Engineer: The target is a nucleotide-binding universal stress protein of the UspA family, from Micromonosporaceae.

Target sequence: MTVVAAWTRGPEGWAALLRAAQEATLRGAGLAVLGEVPVEVLARLVAEAGGVPVTTETVSEGDGRDLASRVIDASYEDEVDLVVVGMRRRSPLGKMLAGDLAQRILLDAHCSVLAVKPPAGATPS

Starting minibinder: MKRKFLLDIELETDENGESTMRIEYYEIDDGGNLHPANMFDMPPEVREIFKKIIRALLAILEE

Predicted starting complex, target first:
């Protein structure tokens, strides 16, 4: 069984990866990370994942696909039973647009989706 | 034949202020048992209602 995490740059992206590793541990599952994960982020995730098998898949920019579409496609795979995605925290100025990635995944994924909102003032790492 | 669906929304906050929202879909059989469901298993009218609920929830959470 596999937990899929969508990587985005920022504190919400890291929160999603860390929570996905925790979910994978609880399920006895592997973790697949989709997106262009910086090598330093991947190294940190592996160090903190507690022995969960971690794989990555980079989204090909040359074919016009985007990350949301790739994550939704992955949710159709039989071994994928959870998708984890980050949600941005609303700004103090009052208005924040929904992240297109999280909204698309929540509406169109074929499996359970876990959206993660980091604590106020969370650091990117 | 009547088909019944459940949209399960689970909200959690931990001691560090991190919060999560888990979305799961189920179909309820004649015995009341829950079976995992997905968007393709739902009639279009049920799917559209669930999408509206999720969009509204996202708008609330982004405040």
């Amino acid at each position: 069984m596999t937990v899929v995490a969508a990587w985005t740059r920022g504190p919400e992206g890291w929160a999603a990866l860390l929570r996905a590793a925790q979910e994978a541990t609880l399920r006895g599952a592997g973790l697949a990370v989709l997106g262009e994960v910086p090598v330093e982020v991947l190294a940190r995730l592996v160090a903190e994942a507690g022995g969960v098998p971690v794989t990555t898949e980079t989204v090909s920019e040359g074919d016009g696909r985007d990350l949301a579409s790739r994550v939704i496609d992955a949710s159709y795979e039989d071994e994928v039973d959870l998708v984890v995605v980050g949600m941005r925290r609303r700004s103090p100025l009052g208005k924040m647009l929904a992240g297109d990635l999280a909204q698309r995944i929540l509406l169109d994924a074929h499996c359970s989706v876990l959206a993660v909102k980091p604590p106020a003032g969370a650091t990117p790492s | 034949m009547k088909r019944k669906f459940l949209l399960d929304i689970e909200l959690e906050t931990d001691e560090n202020g991190e919060s999560t929202m888990r979305i799961e879909y189920y179909e309820i059989d004649d015995g009341g048992n829950l079976h995992p469901a997905n968007m393709f298993d739902m009639p279009p009218e049920v799917r559209e209602i669930f999408k509206k609920i999720i969009r509204a929830l996202l708008a609330i959470l982004e405040e």

Analyst: All structures and binding outcomes here are predictions, with no experimental measurements behind them.

Engineer: Do Ser19→Phe and Glu63→Tyr together hurt or help binding?

Analyst: Neither, by prediction, so the starting design remains the baseline. On the binder's second strand, Phe19 keeps the backbone hydrogen bond to target Lys117 and adds side-chain contact with it. At the binder's tail, Tyr63 loses the backbone hydrogen bond to target Arg90. The effects may cancel, or both may be small.

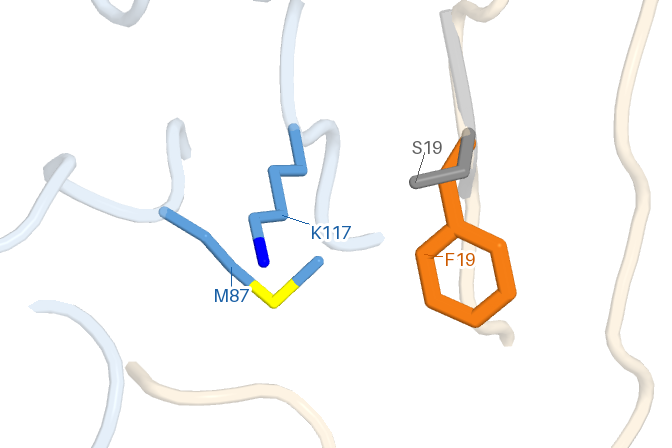
Ser19→Phe near target Met87 and Lys117, with the old side chain gray, the new one orange and target residues blue. Throughout, dashed lines are the polar contacts of just the one model drawn; only those that persist from model to model count as bonds in the text.

Engineer: Quick check on Glu12→Tyr, Asn16→Ser, Glu24→Leu and Glu63→Lys: gain, loss or wash?

Analyst: A predicted loss, and the binder can't be placed reliably. The mutations remove Glu12's salt bridge to target Arg19 and Glu24's hydrogen bond to target Ser112, and put a positive charge where the tail met target Arg90. Any of these could contribute.

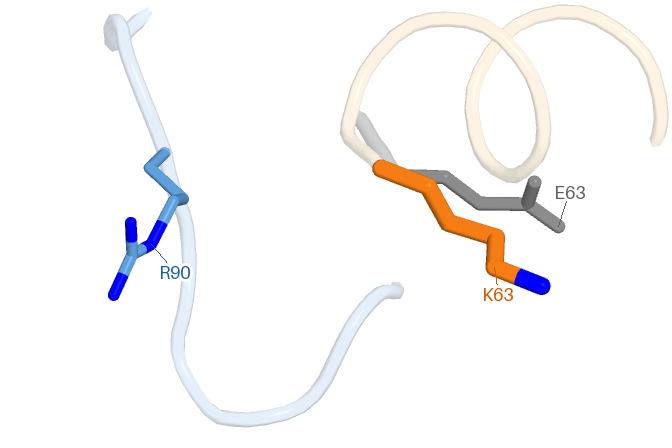
Glu63→Lys with target Arg90.

Engineer: Will the target be bound less tightly after Met39→Leu?

Analyst: No, about equally tightly in the model, and the baseline stays. This binder loop position goes from grazing target Leu107 and His110 to resting against Leu107. Leucine suits that hydrophobic neighbor, but brings no clear benefit in this design.

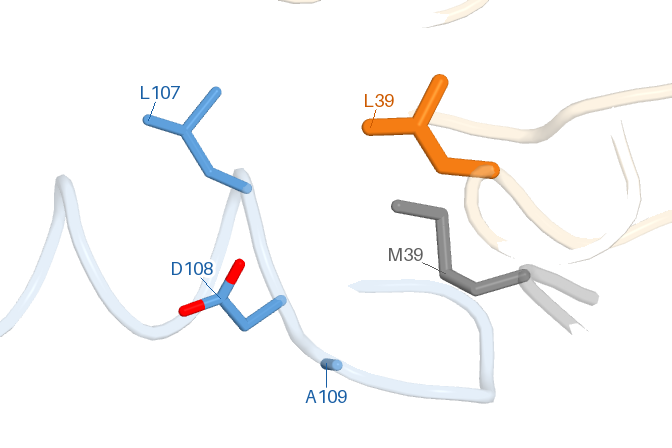
Met39→Leu near target Leu107, Asp108 and Ala109.

Engineer: Were the binder to carry Glu62→Gln, how would it fare?

Analyst: Likely better, and this variant becomes the baseline. At the end of the binder's helix, Glu62 lay against target Met96 and Ala98, hydrogen-bonding to the latter's backbone. Gln62 instead hydrogen-bonds to target Asp100 and the backbone of Arg88, and pairs its own backbone with Arg90's. A neutral amide can donate hydrogen bonds and avoids repelling Asp100, which plausibly explains the gain.

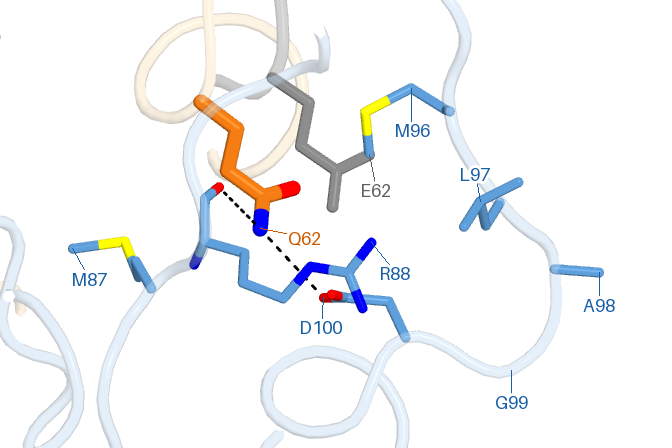
Glu62→Gln among target Met87, Arg88, Met96, Ala98 and Asp100.

Engineer: Gain, loss or no change from Met21→Leu?

Analyst: A computed loss. This position on the binder's second strand keeps its backbone hydrogen bond to target Ala115, but loses contact with target Leu106. Leucine is hydrophobic too, so methionine's longer, flexible shape probably fits the space better.

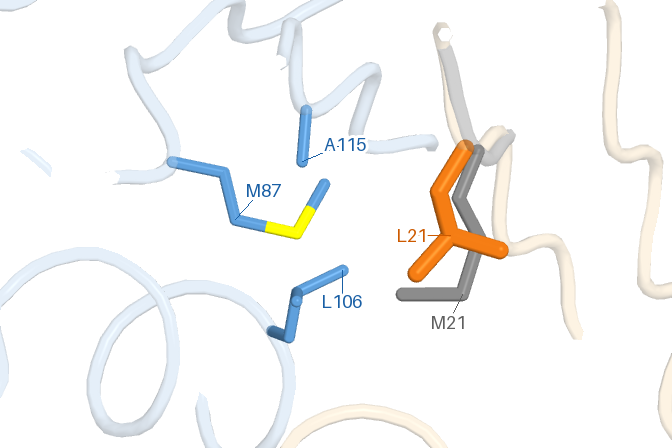
Met21→Leu near target Met87, Leu106 and Ala115.

Engineer: Does Met21→Gln hurt or help?

Analyst: It is predicted to hurt badly, leaving no dependable bound arrangement. Glutamine has roughly methionine's reach, but would bring a polar amide to the spot beside target Leu106. Burying that group without hydrogen-bond partners is a likely cost.

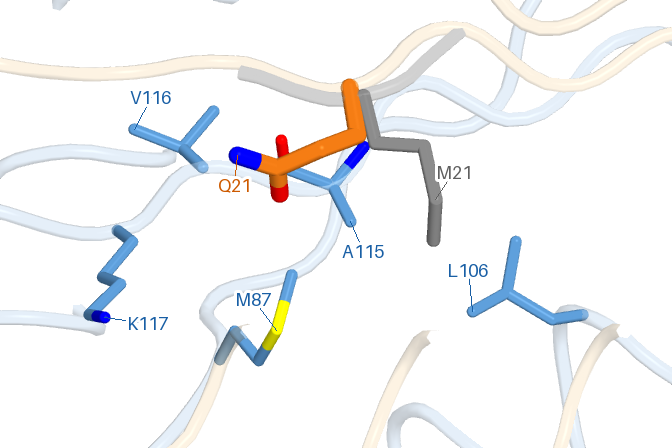
Met21→Gln near target Met87, Leu106 and Ala115.

Engineer: Is Asn16→Leu a gain, a loss or a wash?

Analyst: A wash in the prediction, so it isn't kept. Either side chain on this binder loop only skims target Pro119, leaving the added hydrophobic surface little to cover.

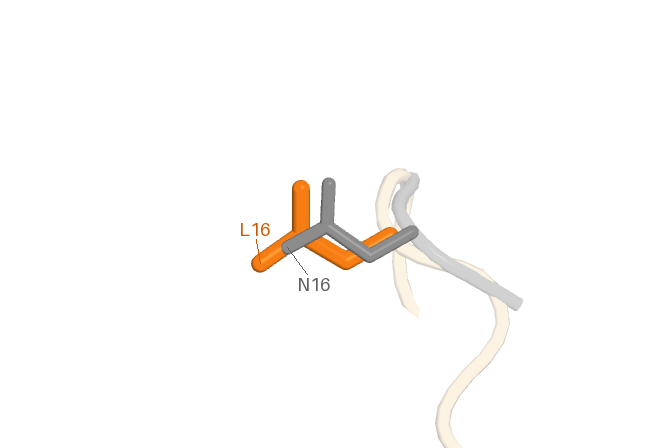
Asn16→Leu, with no target residue near enough to draw.

Engineer: Will binding be weaker after Met21→Tyr with Leu58→Thr?

Analyst: Yes, it is expected to be weaker. Tyr21 retains the backbone bond to target Ala115 but loses Leu106. In the binder's helix, Leu58 touched target Met87, Gln103 and Leu106, whereas the smaller Thr58 reaches only Gln103, adding a hydrogen bond to it. Both mutations give up hydrophobic contact, though their shares of the loss can't be separated.

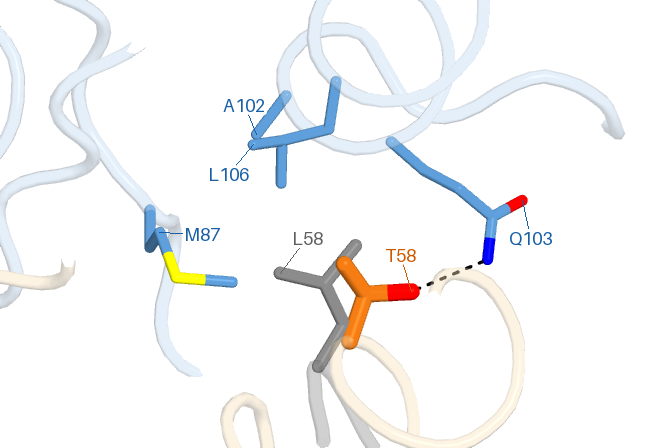
Leu58→Thr near target Met87, Ala102, Gln103 and Leu106.

Engineer: How would Asn16→Ser alone compare with the baseline?

Analyst: Likely on par, so Asn16 stays. Serine also just brushes target Pro119. Elsewhere, binder Phe40 meets target Asp108 and binder Leu58 meets target Ala102, without evident benefit. Position 16 seems tolerant of both polar and hydrophobic side chains.

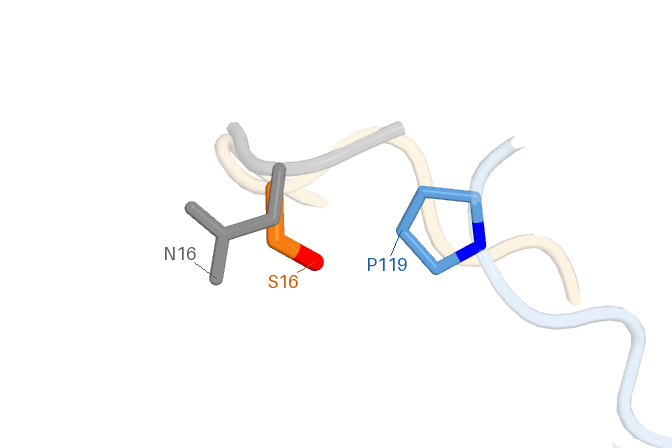
Asn16→Ser beside target Pro119.

Engineer: Gain, loss or no change from Ile23→Val?

Analyst: A predicted gain, which is carried forward. Val23 preserves the second strand's backbone bond to target Val113 and its contact with target Leu106. The binder's Ile54 now reaches Leu106 as well. Trimming a methyl group may let the helix settle closer while keeping a branched residue that favors strands.

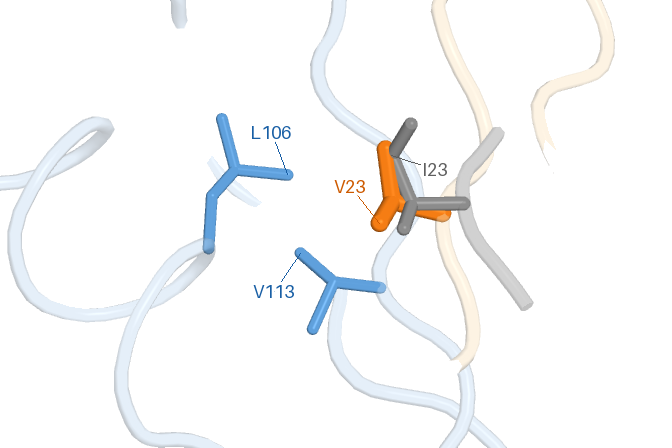
Ile23→Val with target Leu106 and Val113.

Engineer: On this baseline, does Met39→Leu hurt or help?

Analyst: It helps in the model, and Leu39 is kept. Once again, a glancing touch on target Leu107 becomes firmer packing. The binder now carries Gln62 and Val23, so context may matter, but the local contacts don't explain why the outcome differs from before.

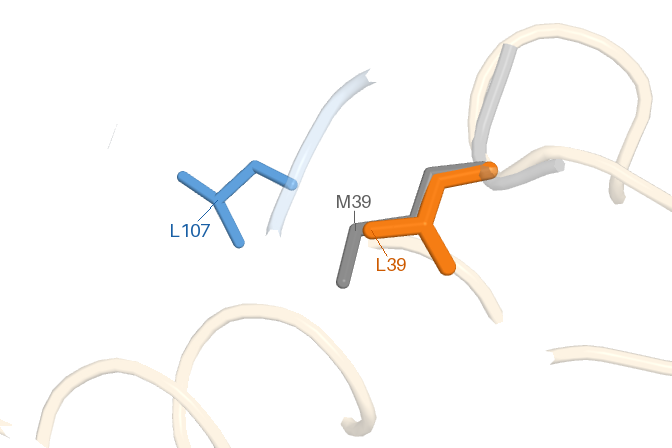
Met39→Leu against target Leu107.

Engineer: And Met21→Ile with Glu24→Arg: gain, loss or wash?

Analyst: A computed loss. Ile21 holds on to target Leu106 and adds packing with Ala115. Arg24 still lies against target Cys111 and Ser112, and hydrogen-bonds to the backbone of His110. However, binder Arg22 trades its bond to Ser112 for a salt bridge with target Glu23, close to the positive Arg19 and Arg27. Either mutation could be responsible, and touching Leu106 evidently doesn't guarantee a good variant.

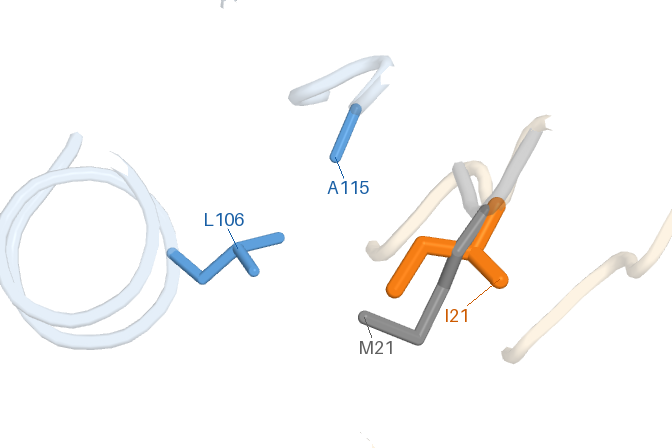
Met21→Ile with target Leu106 and Ala115.

Engineer: Will the target be held less tightly after Arg22→Ala?

Analyst: Yes, far less tightly by prediction. On the binder's second strand, Arg22 hydrogen-bonded to target Ser112 and lay across Leu114. Alanine only grazes target Val113 and Leu114. The long side chain probably helps cover the target's strand, and alanine is also a poorer strand former.

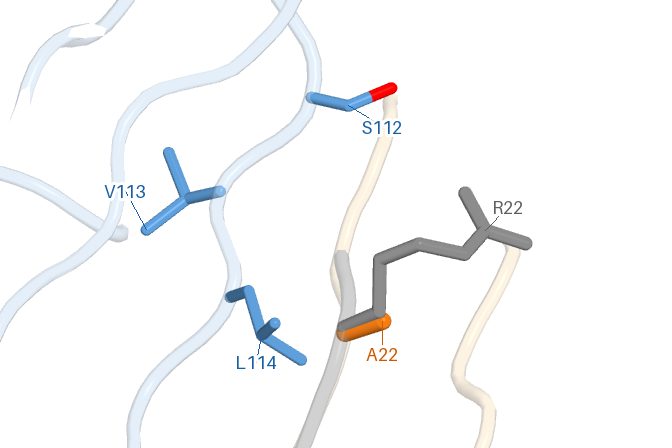
Arg22→Ala beside target Ser112, Val113 and Leu114.

Engineer: Were the binder to carry Leu11→Ile and Asn38→Ala, how would it fare?

Analyst: Likely better, and both enter the baseline. Position 11, on the binder's first strand, has no lasting target contact either way. In the loop, Ala38 gives up asparagine's hydrogen bond to target Tyr76 and nestles against His110, while binder Pro36 gains a backbone hydrogen bond to His110. Binder Glu63 gains one to target Arg89. The loop may sit better, or isoleucine may steady the strand; neither mutation is isolated.

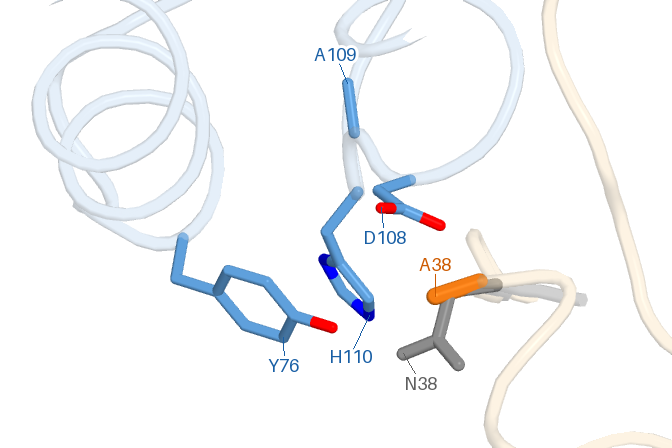
Asn38→Ala near target Tyr76, Asp108, Ala109 and His110.

Engineer: Gain, loss or no change from Glu24→Ser?

Analyst: No real change is predicted, so Glu24 stays. Ser24 loses contact with target Cys111 but hydrogen-bonds to Ser112. Binder Pro36 loses its bond to target His110, and binder Arg22 leaves target Ser112 and Leu114 for Glu23, near Arg19 and Arg27. Since that shift is tolerated, those lost contacts alone can't explain the large cost of alanine at 22.

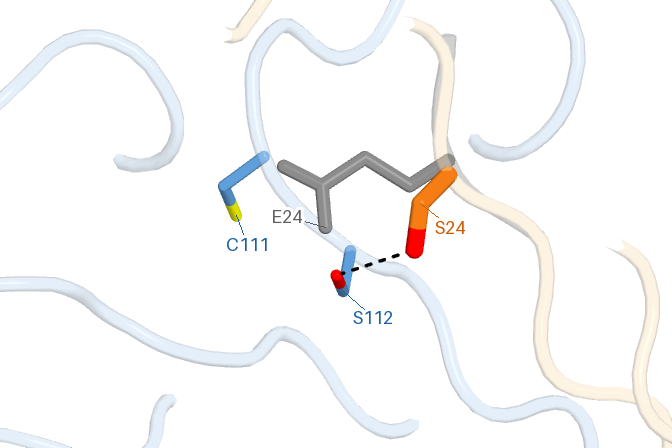
Glu24→Ser with target Cys111 and Ser112.

Engineer: Do Glu12→Trp and Thr20→Arg hurt or help?

Analyst: They hurt, according to the model. Trp12 reaches target Leu114 but forfeits the salt bridge to target Arg19. Arg20 keeps threonine's contact with target Val116, loses Leu114 and brings its positive charge up against Arg19. Replacing attraction with repulsion there is a plausible cause, although the mutations come only as a pair.

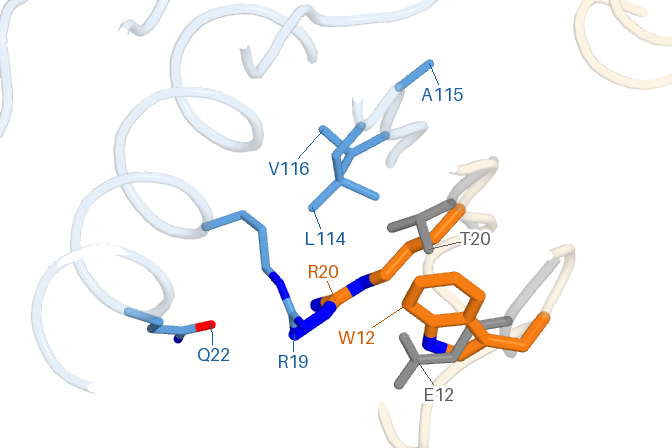
Thr20→Arg and Glu12→Trp near target Arg19, Gln22, Leu114 and Val116.

Engineer: Quick check on Glu18→Arg, Arg22→Pro, Val23→Leu and Ala37→Met: gain, loss or wash?

Analyst: A large predicted loss, with no trustworthy placement of the binder. Arg18 reverses a charge that paired with target Arg19. Proline lacks a backbone NH and could distort the binder's pairing strand. Leu23 changes the shape facing target Leu106, and Met37 adds bulk near target Ala109 and His110. No single mutation can be blamed.

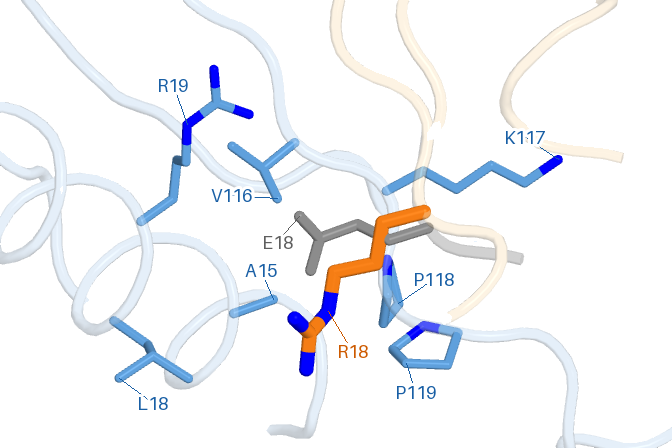
Glu18→Arg near target Arg19, Val116 and Pro119.

Engineer: Will binding be weaker after Leu6→Arg, Glu18→Ala, Ser19→Ala and Tyr25→Lys?

Analyst: No, it is predicted to be tighter, and this becomes the baseline. Binder Arg6 stays clear of the target, and Ala19 preserves serine's contacts with target Lys117. Ala18 keeps target Pro119 but gives up Val116 and the Arg19 salt bridge. Where Tyr25 hydrogen-bonded to the backbone of target Leu106, Lys25 reaches those of Leu107 and Ala109 too. Lysine suits the exposed carbonyls at a helix end, though the credit belongs to the set. Binder Asn16 also gains a backbone bond to target Ala120, and binder Arg55 meets Leu107.

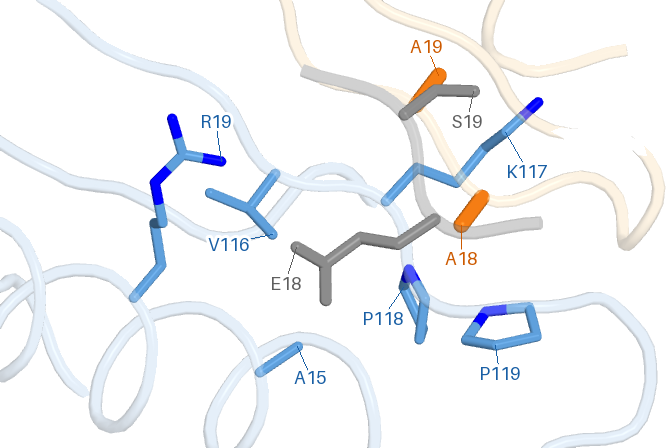
Glu18→Ala and Ser19→Ala near target Arg19, Val116, Lys117 and Pro119.

Engineer: How would the binder fare with Ala19→Tyr, Leu39→Val, Ile54→Val and Gln62→Tyr?

Analyst: Likely far worse. Tyr19 keeps the contacts with target Lys117, and both valines still touch target Leu107, with Val39 adding a backbone bond to it and Val54 reaching Leu106. Tyr62 spreads over target Met87, Arg88, Arg90 and Met96, but loses glutamine's hydrogen bonds to Arg88 and Arg90. Binder Lys25 also loses its bond to Leu107. Those missing polar links may matter, but the cause isn't isolated.

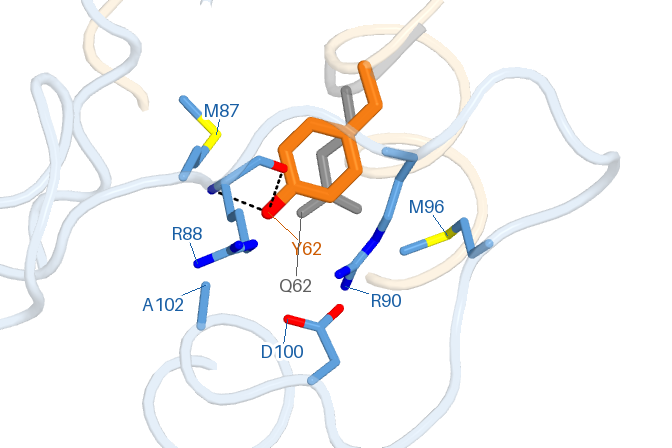
Gln62→Tyr among target Met87, Arg88, Arg90 and Met96.

Engineer: Which design is best overall?

Analyst: The baseline carrying Leu6→Arg, Leu11→Ile, Glu18→Ala, Ser19→Ala, Ile23→Val, Tyr25→Lys, Asn38→Ala, Met39→Leu and Glu62→Gln. It is predicted to bind far better than the start, with a confidently modelled interface.

Final sequence: MKRKFRLDIEIETDENGAATMRVEKYEIDDGGNLHPAALFDMPPEVREIFKKIIRALLAILQE

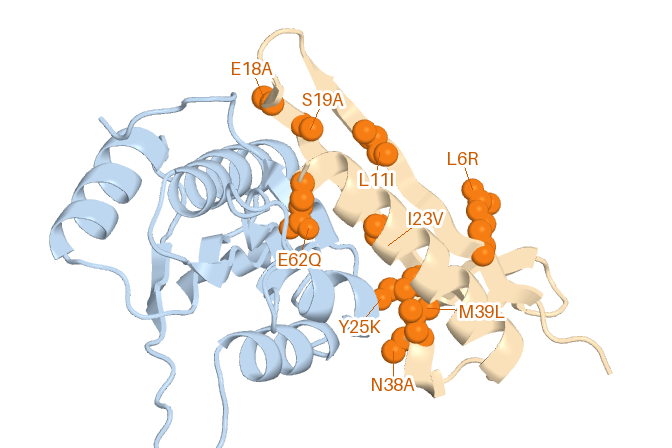
The final complex, with the target pale blue, the binder pale orange and side chains that differ from the start as orange spheres.

Engineer: What does this target want from a binder?

Analyst: The predictions favor a strand whose positions 19, 21 and 23 pair through the backbone with target Lys117, Ala115 and Val113. They favor methionine at 21 and a compact valine at 23 against target Leu106, and arginine over alanine at 22, across Leu114. Hydrophobic binder residues Leu39, Ile54, Leu58 and Leu61 cover the patch formed by target Leu107, Leu106 and Met87.

Around that core, the favored design has a neutral glutamine at 62 bonding to the target's Arg88–Arg90 loop, lysine at 25 by the helix end, and an acidic Glu12 facing target Arg19. Binder position 16 is forgiving, and 24 accepts serine.

The clearest things to avoid are leucine or polar glutamine at 21 and alanine at 22. Combined variants also suggest caution with positive charge near target Arg19, proline in the pairing strand, threonine at 58 and an aromatic ring at 62.